# Designing a nanobody against transcription-repair coupling factor

The target is transcription-repair coupling factor, possibly just one domain of it.

Target sequence: MSYTYLTAQQLAEKIQYDARTIRNQMKDSIFIEGVHYIRPFGGRKILFVWERIETEMLKFTGLSMDALQ

Starting nanobody: QVQLVESGGGSVQAGGSLRLSCAASGSISDFKALAWFRQAPGKGREGVAVIFGKPYYRDAVKGRFTISQDNAKNTLYLQMNSLKPEDTAMYYCAAIAELNFLSGKRGVEAYDYWGQGTQVTVSS

This is the structural model for those sequences.
Amino acid sequence: MSYTYLTAQQLAEKIQYDARTIRNQMKDSIFIEGVHYIRPFGGRKILFVWERIETEMLKFTGLSMDALQ
Amino acid sequence: QVQLVESGGGSVQAGGSLRLSCAASGSISDFKALAWFRQAPGKGREGVAVIFGKPYYRDAVKGRFTISQDNAKNTLYLQMNSLKPEDTAMYYCAAIAELNFLSGKRGVEAYDYWGQGTQVTVSS
């Protein structure tokens, strides 16, 4: 029911990616604050919303073709 | 350079089963994603199932198809049960070696390696 919140390191383990690169992607790429990640205290702490990122990964891998139409 | 070779395609009556295999020339445990795509005549190539941390399936095949991998044999499988004429297509094995979310490539364009395909034909 609720969203799963992950640190950059936890997300890196789930998608087999480098944690530093994940942090950089949120500044300039497909990740959007308020959609794919949040700042729960308005500061430096960042939590990623797994369910929203999982949807992006499915689009990336080619399974969510209807969502892209 | 990795080569992917599909096998196990053929003709079968509706309700039947087939198991597709995709042999890799290198270690499949190193890939970030492993997938089966299919392309019916006159249609675009569509994702069927992908292993990305865990298995995911297109809605049309959920409960009928199972994707799996055997790292010791460097082989990806697609078990296809309860086949329907709508499943008739050329089936392709594909792999992502390196993720690049910044490239803007998605779907078929995100995959680094492809097999030549194996034909599956399901007659009514």
């Amino acid at each position: 029911m609720s969203y799963t919140y992950l640190t950059a390191q936890q997300l890196a383990e789930k998608i087999q990616y480098d944690a530093r690169t994940i942090r950089n992607q949120m500044k300039d790429s497909i990740f959007i604050e308020g959609v794919h990640y949040i700042r729960p205290f308005g500061g430096r702490k960042i939590l990623f919303v797994w369910e929203r990122i999982e949807t992006e990964m499915l689009k990336f891998t080619g399974l969510s073709m209807d969502a892209l139409q | 350079q990795v080569q992917l070779v599909e096998s196990g395609g053929g003709s079968v009556q509706a309700g039947g089963s087939l198991r597709l295999s995709c042999a890799a020339s290198g270690s499949i445990s190193d890939f970030k994603a492993l997938a089966w795509f299919r392309q019916a005549p006159g249609k675009g190539r569509e994702g069927v199932a992908v292993i990305f941390g865990k298995p995911y399936y297109r809605d049309a095949v959920k409960g009928r198809f199972t994707i799996s991998q055997d790292n010791a044999k460097n082989t990806l499988y697609l078990q296809m049960n309860s086949l329907k004429p709508e499943d008739t297509a050329m089936y392709y094995c594909a792999a992502i070696a390196e993720l690049n979310f910044l490239s803007g490539k998605r779907g078929v364009e995100a995959y680094d390696y492809w097999g030549q395909g194996t034909q599956v034909t399901v007659s009514s």

The site spans helical target residues, including I15, Q25, E54 and E56 through T61, and loop residues, including Q16, Y17, K27 through F31, G62 and L63. The nanobody meets it mainly through its CDR2 and CDR3 loops. Numbering runs sequentially along each chain, with no antibody scheme.

Every structure here is computed, and so is every gain, loss or tie; none is measured. Each design is compared with its parent, the best design up to that point. Substitutions are always in the nanobody.

## 1. What do Y56I in CDR2 and R106Y in CDR3 do together?

The predicted effect is negative, and both are dropped. In the parent, Y56 hydrogen-bonds to target E54 and rests against target L58, while R106 forms a salt bridge with target E56. Isoleucine cannot make that hydrogen bond, and tyrosine lacks the charge. The new design has no reliable pose, so neither substitution can be singled out.

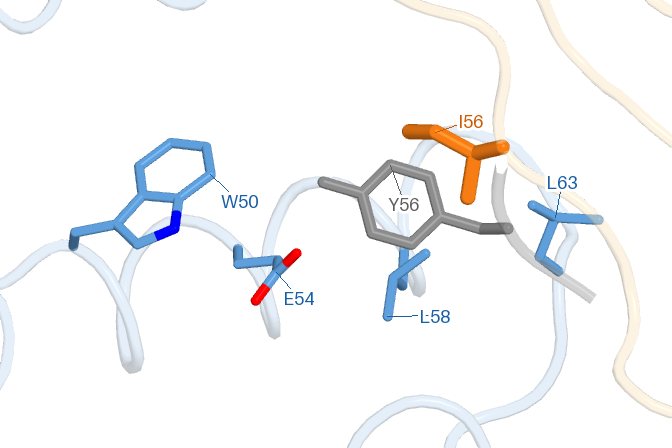
Y56I near target W50, E54, L58 and L63, with the old side chain gray, the new one orange and target residues blue. Dashes in these pictures mark polar contacts in a single prediction; the discussion ignores those that don't recur across predictions.

## 2. How does K32Y in CDR1 fare with F101V in CDR3?

The pair ranks lower and is discarded. The parent's K32 only grazes target Q16, but F101 lies against target I15, Y17, Q25, M57 and F60. Valine is probably too small to span that largely hydrophobic patch, although the placement of this design is uncertain and K32Y may contribute.

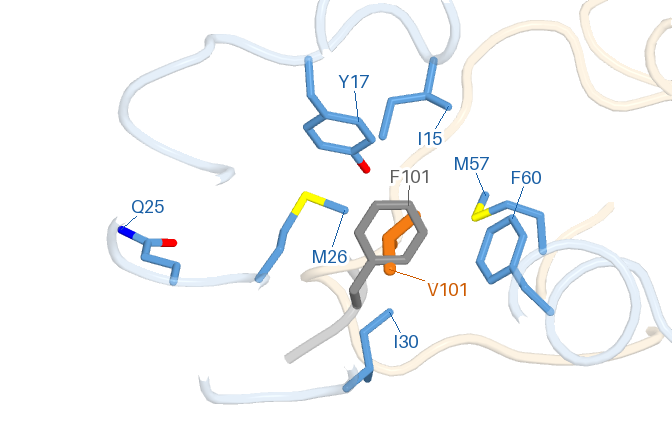
F101V near target I15, Y17, Q25, M57 and F60.

## 3. What about K32P in CDR1 with L99W in CDR3?

The modelled interface improves, making this the new parent. Leucine 99 contacted target Y17 and F60. Tryptophan keeps those contacts, reaches target M57 and T61, and hydrogen-bonds to the backbone of target I15, as its ring NH allows. P32 settles against target Q16, which lysine only grazed. Either substitution could account for the gain.

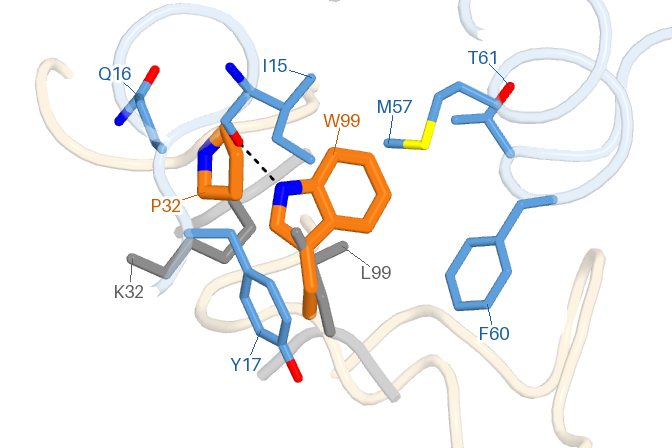
L99W and K32P with target I15, Q16, Y17, M57, F60 and T61.

## 4. Does combining D59W in CDR2 with R106V in CDR3 matter?

The predicted effect is neutral, so the parent stays. W59 leans on target D66, which the aspartate hardly reached, and V106 contacts target F60 as the arginine did. The extra contact may be too peripheral to count, or the two effects may cancel.

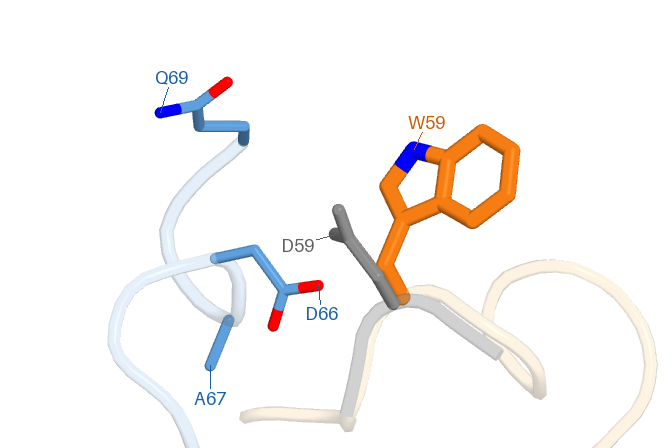
D59W beside target D66, A67 and Q69.

## 5. What follows from Y57M in CDR2?

It ranks about level with the parent and is not kept. Tyrosine and methionine both merely brush target L63, suggesting that this position contributes little.

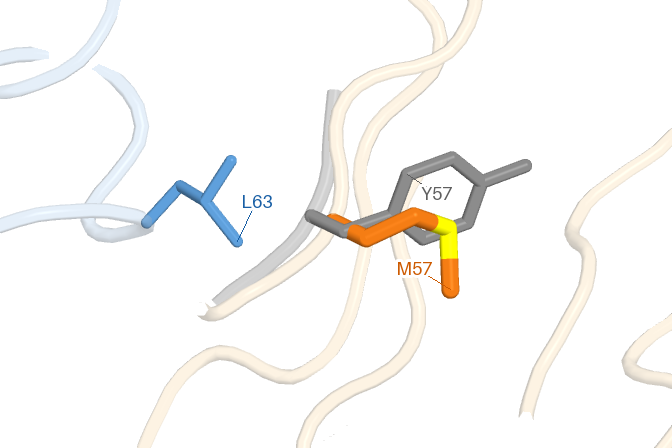
Y57M beside target L63.

## 6. How does the design respond to G104R in CDR3?

This substitution is predicted to strengthen binding, and it is carried forward. Glycine had no consistent contact, whereas arginine lightly touches target D28, S29 and I30. Nearby, the nanobody's E98 and W99 gain contacts with target Y17, while F101 loses target M26 and F60. A positive charge near target D28 may help, but the arginine's faint contacts do not by themselves explain the result.

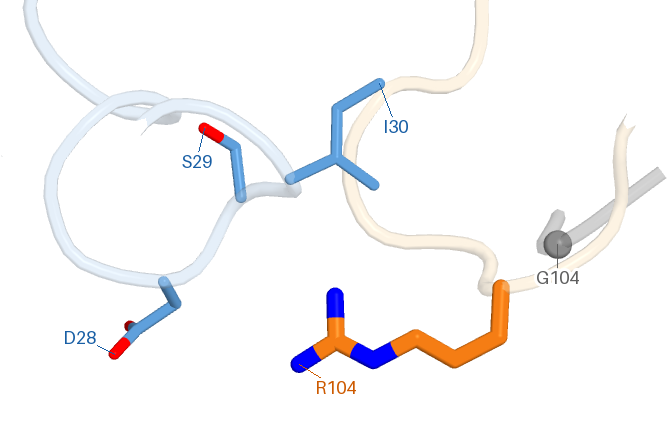
G104R near target D28, S29 and I30.

## 7. What happens with G107S and Y111L, both in CDR3?

The modelled interface deteriorates sharply, and the parent stands. S107 preserves glycine's backbone hydrogen bond with target F60. L111, however, loses the tyrosine's packing against target T61 and its hydrogen bond to that residue's backbone. The backbone bond between framework G47 and target G62 also disappears. Y111L is the likelier cause, though it is not isolated here.

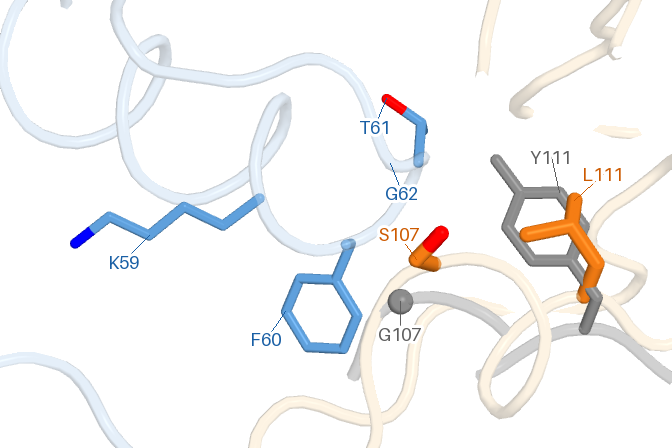
G107S and Y111L near target K59, F60, T61 and G62.

## 8. Where do L102V and G107L, both in CDR3, leave the design?

It underperforms in silico and is set aside. Leucine 102 lay against target Q25, D28 and S29, but the shorter valine only skims D28 and S29. L107 contacts target G62 yet gives up the backbone bond with target F60, and R106 loses its salt bridge to target E56. Lost reach at 102 and added bulk at 107 could both contribute.

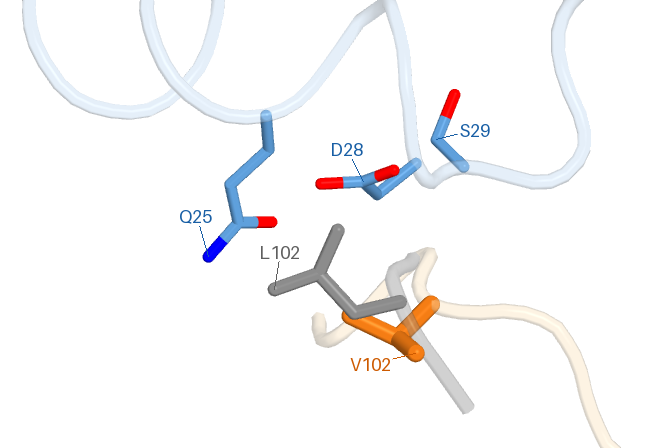
L102V near target Q25, D28 and S29.

## 9. What is the effect of S103G in CDR3?

The ranking hardly moves, and the parent is retained. Serine only brushed target I30, and glycine makes no lasting contact. The salt bridge from R106 to target E56 vanishes here too, hinting that it is not essential.

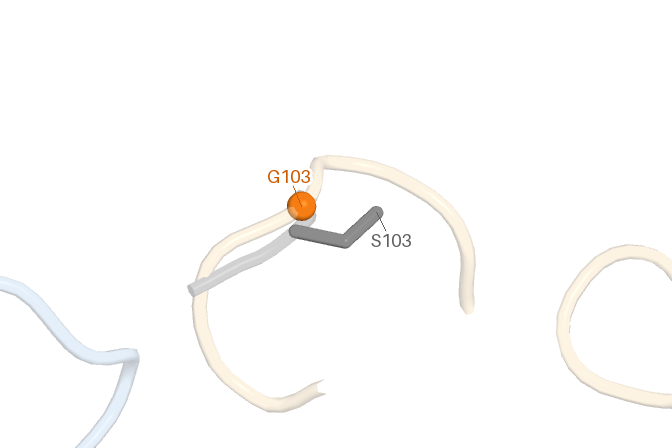
S103G, with no target residue close enough to be drawn.

## 10. What comes of P32Y in CDR1 with W99F in CDR3?

The predicted effect is strongly negative, so neither is kept. The parent's P32 lightly touches target I15 and Q16, while W99 is wedged among target I15, Y17, M57, F60 and T61. Phenylalanine is smaller and lacks the ring NH, and tyrosine may fit poorly at 32. With no dependable pose, both explanations remain guesses.

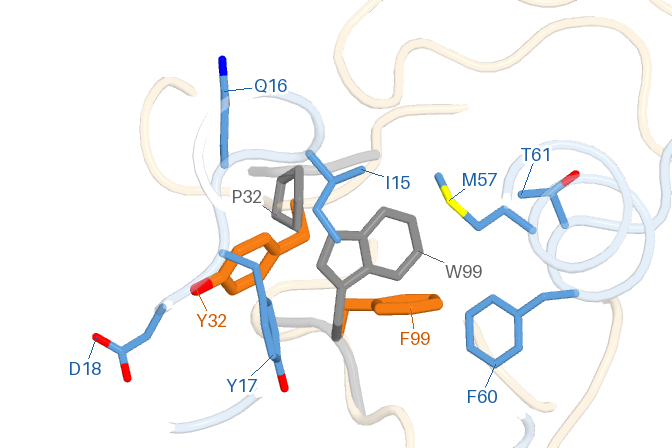
W99F and P32Y near target I15, Q16, Y17, M57, F60 and T61.

## 11. How do K54F in CDR2 and Y111L in CDR3 compare with the parent?

They rank far lower and are dropped. The parent's K54 hardly reaches target E54, and phenylalanine finds no stable partner. L111 again forfeits the hydrogen bond and close packing with target T61, and the bond from G47 to target G62 goes too. Two large losses sharing Y111L suggest that this tyrosine anchors the interface.

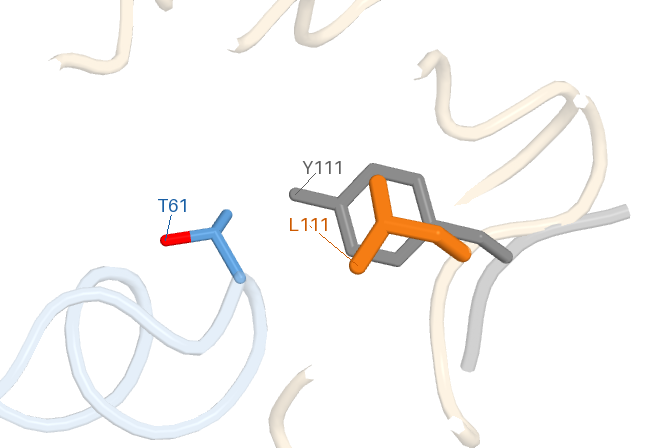
Y111L beside target T61.

## 12. What does I96Y in CDR3 bring?

It is predicted to weaken binding greatly and is rejected. Isoleucine sits against target F60, and with tyrosine the nanobody cannot be placed with confidence. The larger ring may crowd this part of the interface.

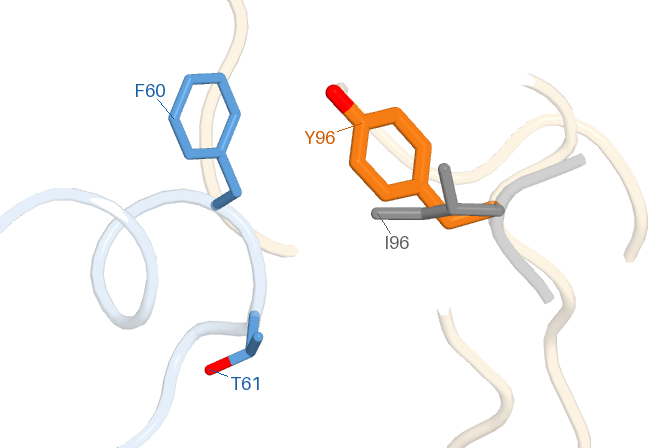
I96Y near target F60 and T61.

## 13. How does Y56V in CDR2 fare?

The design underperforms in silico by a wide margin, leaving the parent in place. Valine retains contact with target L58 and adds target L63, but loses both the packing and the hydrogen bond with target E54. The bond from G47 to target G62 is also lost. Hydrophobic contact apparently cannot replace tyrosine's reach and hydroxyl, which may also bear on design 1.

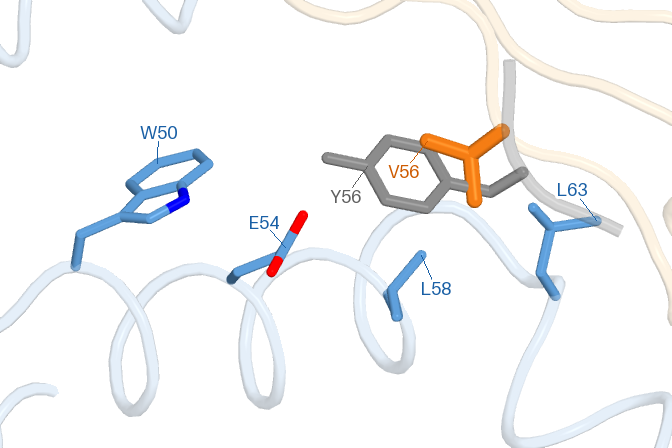
Y56V near target W50, E54, L58 and L63.

## 14. What changes with W99L in CDR3?

The modelled interface deteriorates markedly, so tryptophan stays. Leucine keeps target Y17 and F60, but loses contact with target I15, M57 and T61, along with the hydrogen bonds to target I15 and Y17. This lone reversal isolates the value of W99 and suggests it drove much of the gain in design 3.

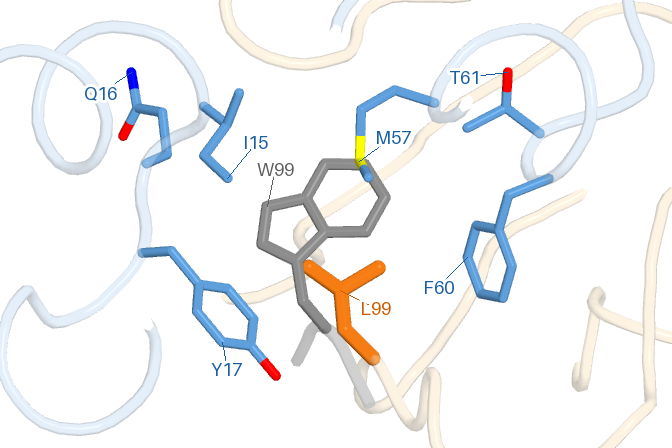
W99L near target I15, Y17, M57, F60 and T61.

## 15. What results from L102K and R106Y, both in CDR3?

The pair outperforms the parent in silico, and both are carried forward. Like leucine, K102 lies along target Q25 and S29, but it also hydrogen-bonds to the backbone of target N24 and K27. Y106 exchanges arginine's salt bridge to target E56 for a hydrogen bond, keeps target F60 and adds target I30 and K59.

Both side chains combine a nonpolar body with a polar tip, which seems to suit this mixed surface, though their shares cannot be separated. R106Y also appeared in design 1, so its partner or the different parent probably explains that loss.

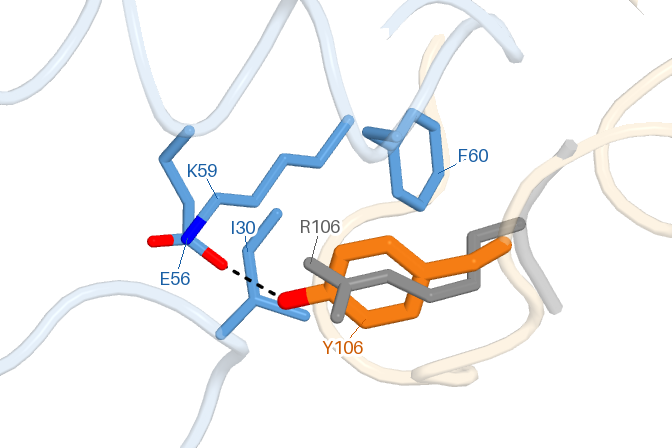
R106Y among target I30, E56, K59 and F60.

## 16. What does I96R in CDR3 do?

The design ranks much lower and is not kept. In this parent, isoleucine only grazes target F60 and T61, and arginine only grazes F60. Yet W99 loses target T61, and F101 loses target I30 and F60. Together with I96Y, this suggests that a compact side chain here helps its neighbours sit properly.

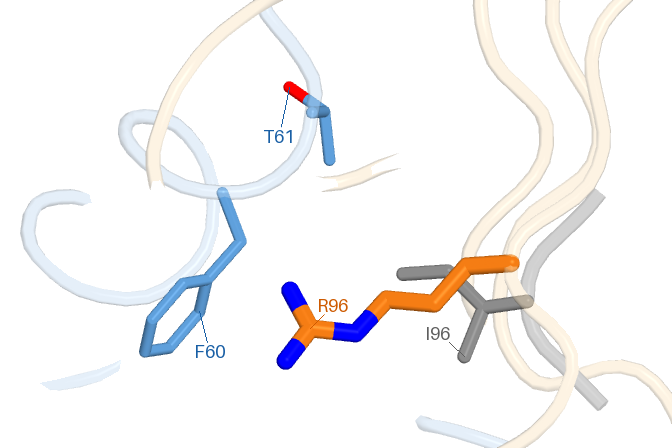
I96R near target F60 and T61.

## 17. How do K102F and R104G, both in CDR3, turn out?

They are predicted to weaken binding, and the parent stands. F102 contacts target T21, Q25, M26 and I30, but lacks lysine's hydrogen bonds to the backbone of target N24 and K27. G104 gives up the packing against target S29 and I30 and the hydrogen bond to the S29 backbone that arginine makes in this parent. Since G104R helped alone, reversing it may explain some or all of the loss.

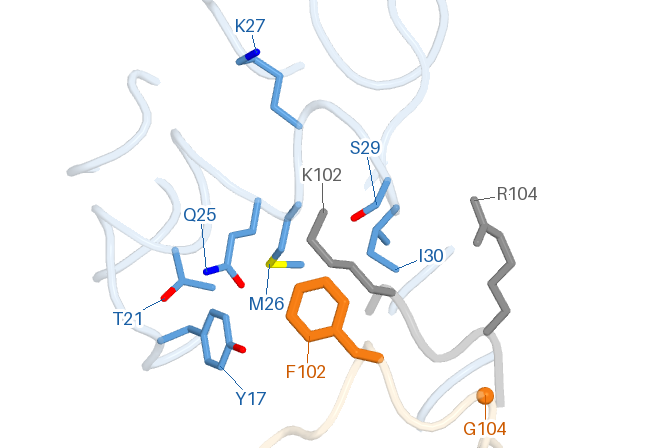
K102F and R104G near target T21, Q25, M26, K27, S29 and I30.

## What does this target want from a binder?

The best is design 15, carrying K32P, L99W, L102K, R104 from G104R, and R106Y. It ranks far above the start, and its predicted interface is confident.

Final nanobody: QVQLVESGGGSVQAGGSLRLSCAASGSISDFPALAWFRQAPGKGREGVAVIFGKPYYRDAVKGRFTISQDNAKNTLYLQMNSLKPEDTAMYYCAAIAEWNFKSRKYGVEAYDYWGQGTQVTVSS

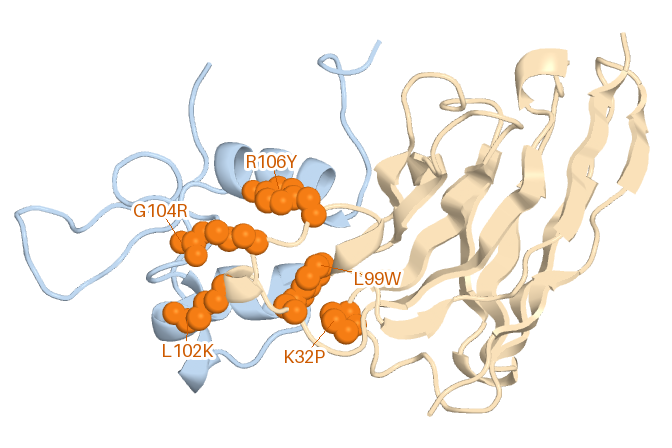
The final complex, with the target pale blue, the nanobody pale orange and side chains that differ from the start shown as orange spheres.

The predictions favor large aromatics over the hydrophobic patch formed by target I15, Y17, M57 and F60: tryptophan at 99, which also bonds to the target backbone, and probably phenylalanine at 101. Around that patch they favor tyrosines that both pack and hydrogen-bond, with Y56 at target E54, Y111 at target T61 and Y106 at target E56. Along target N24 through I30, they favor long, positively charged side chains at 102 and 104 that reach the backbone. The evidence is firmest for 56, 96, 99 and 104, each changed on its own.

The predictions argue against trading the aromatics at 56, 99, 101 or 111 for smaller aliphatic residues, and against tyrosine or arginine in place of the compact I96. Glycine at 107 is the cautious choice, since both designs replacing it rank lower, albeit alongside other substitutions. The changes tried at 57, 59 and 103 make little computed difference.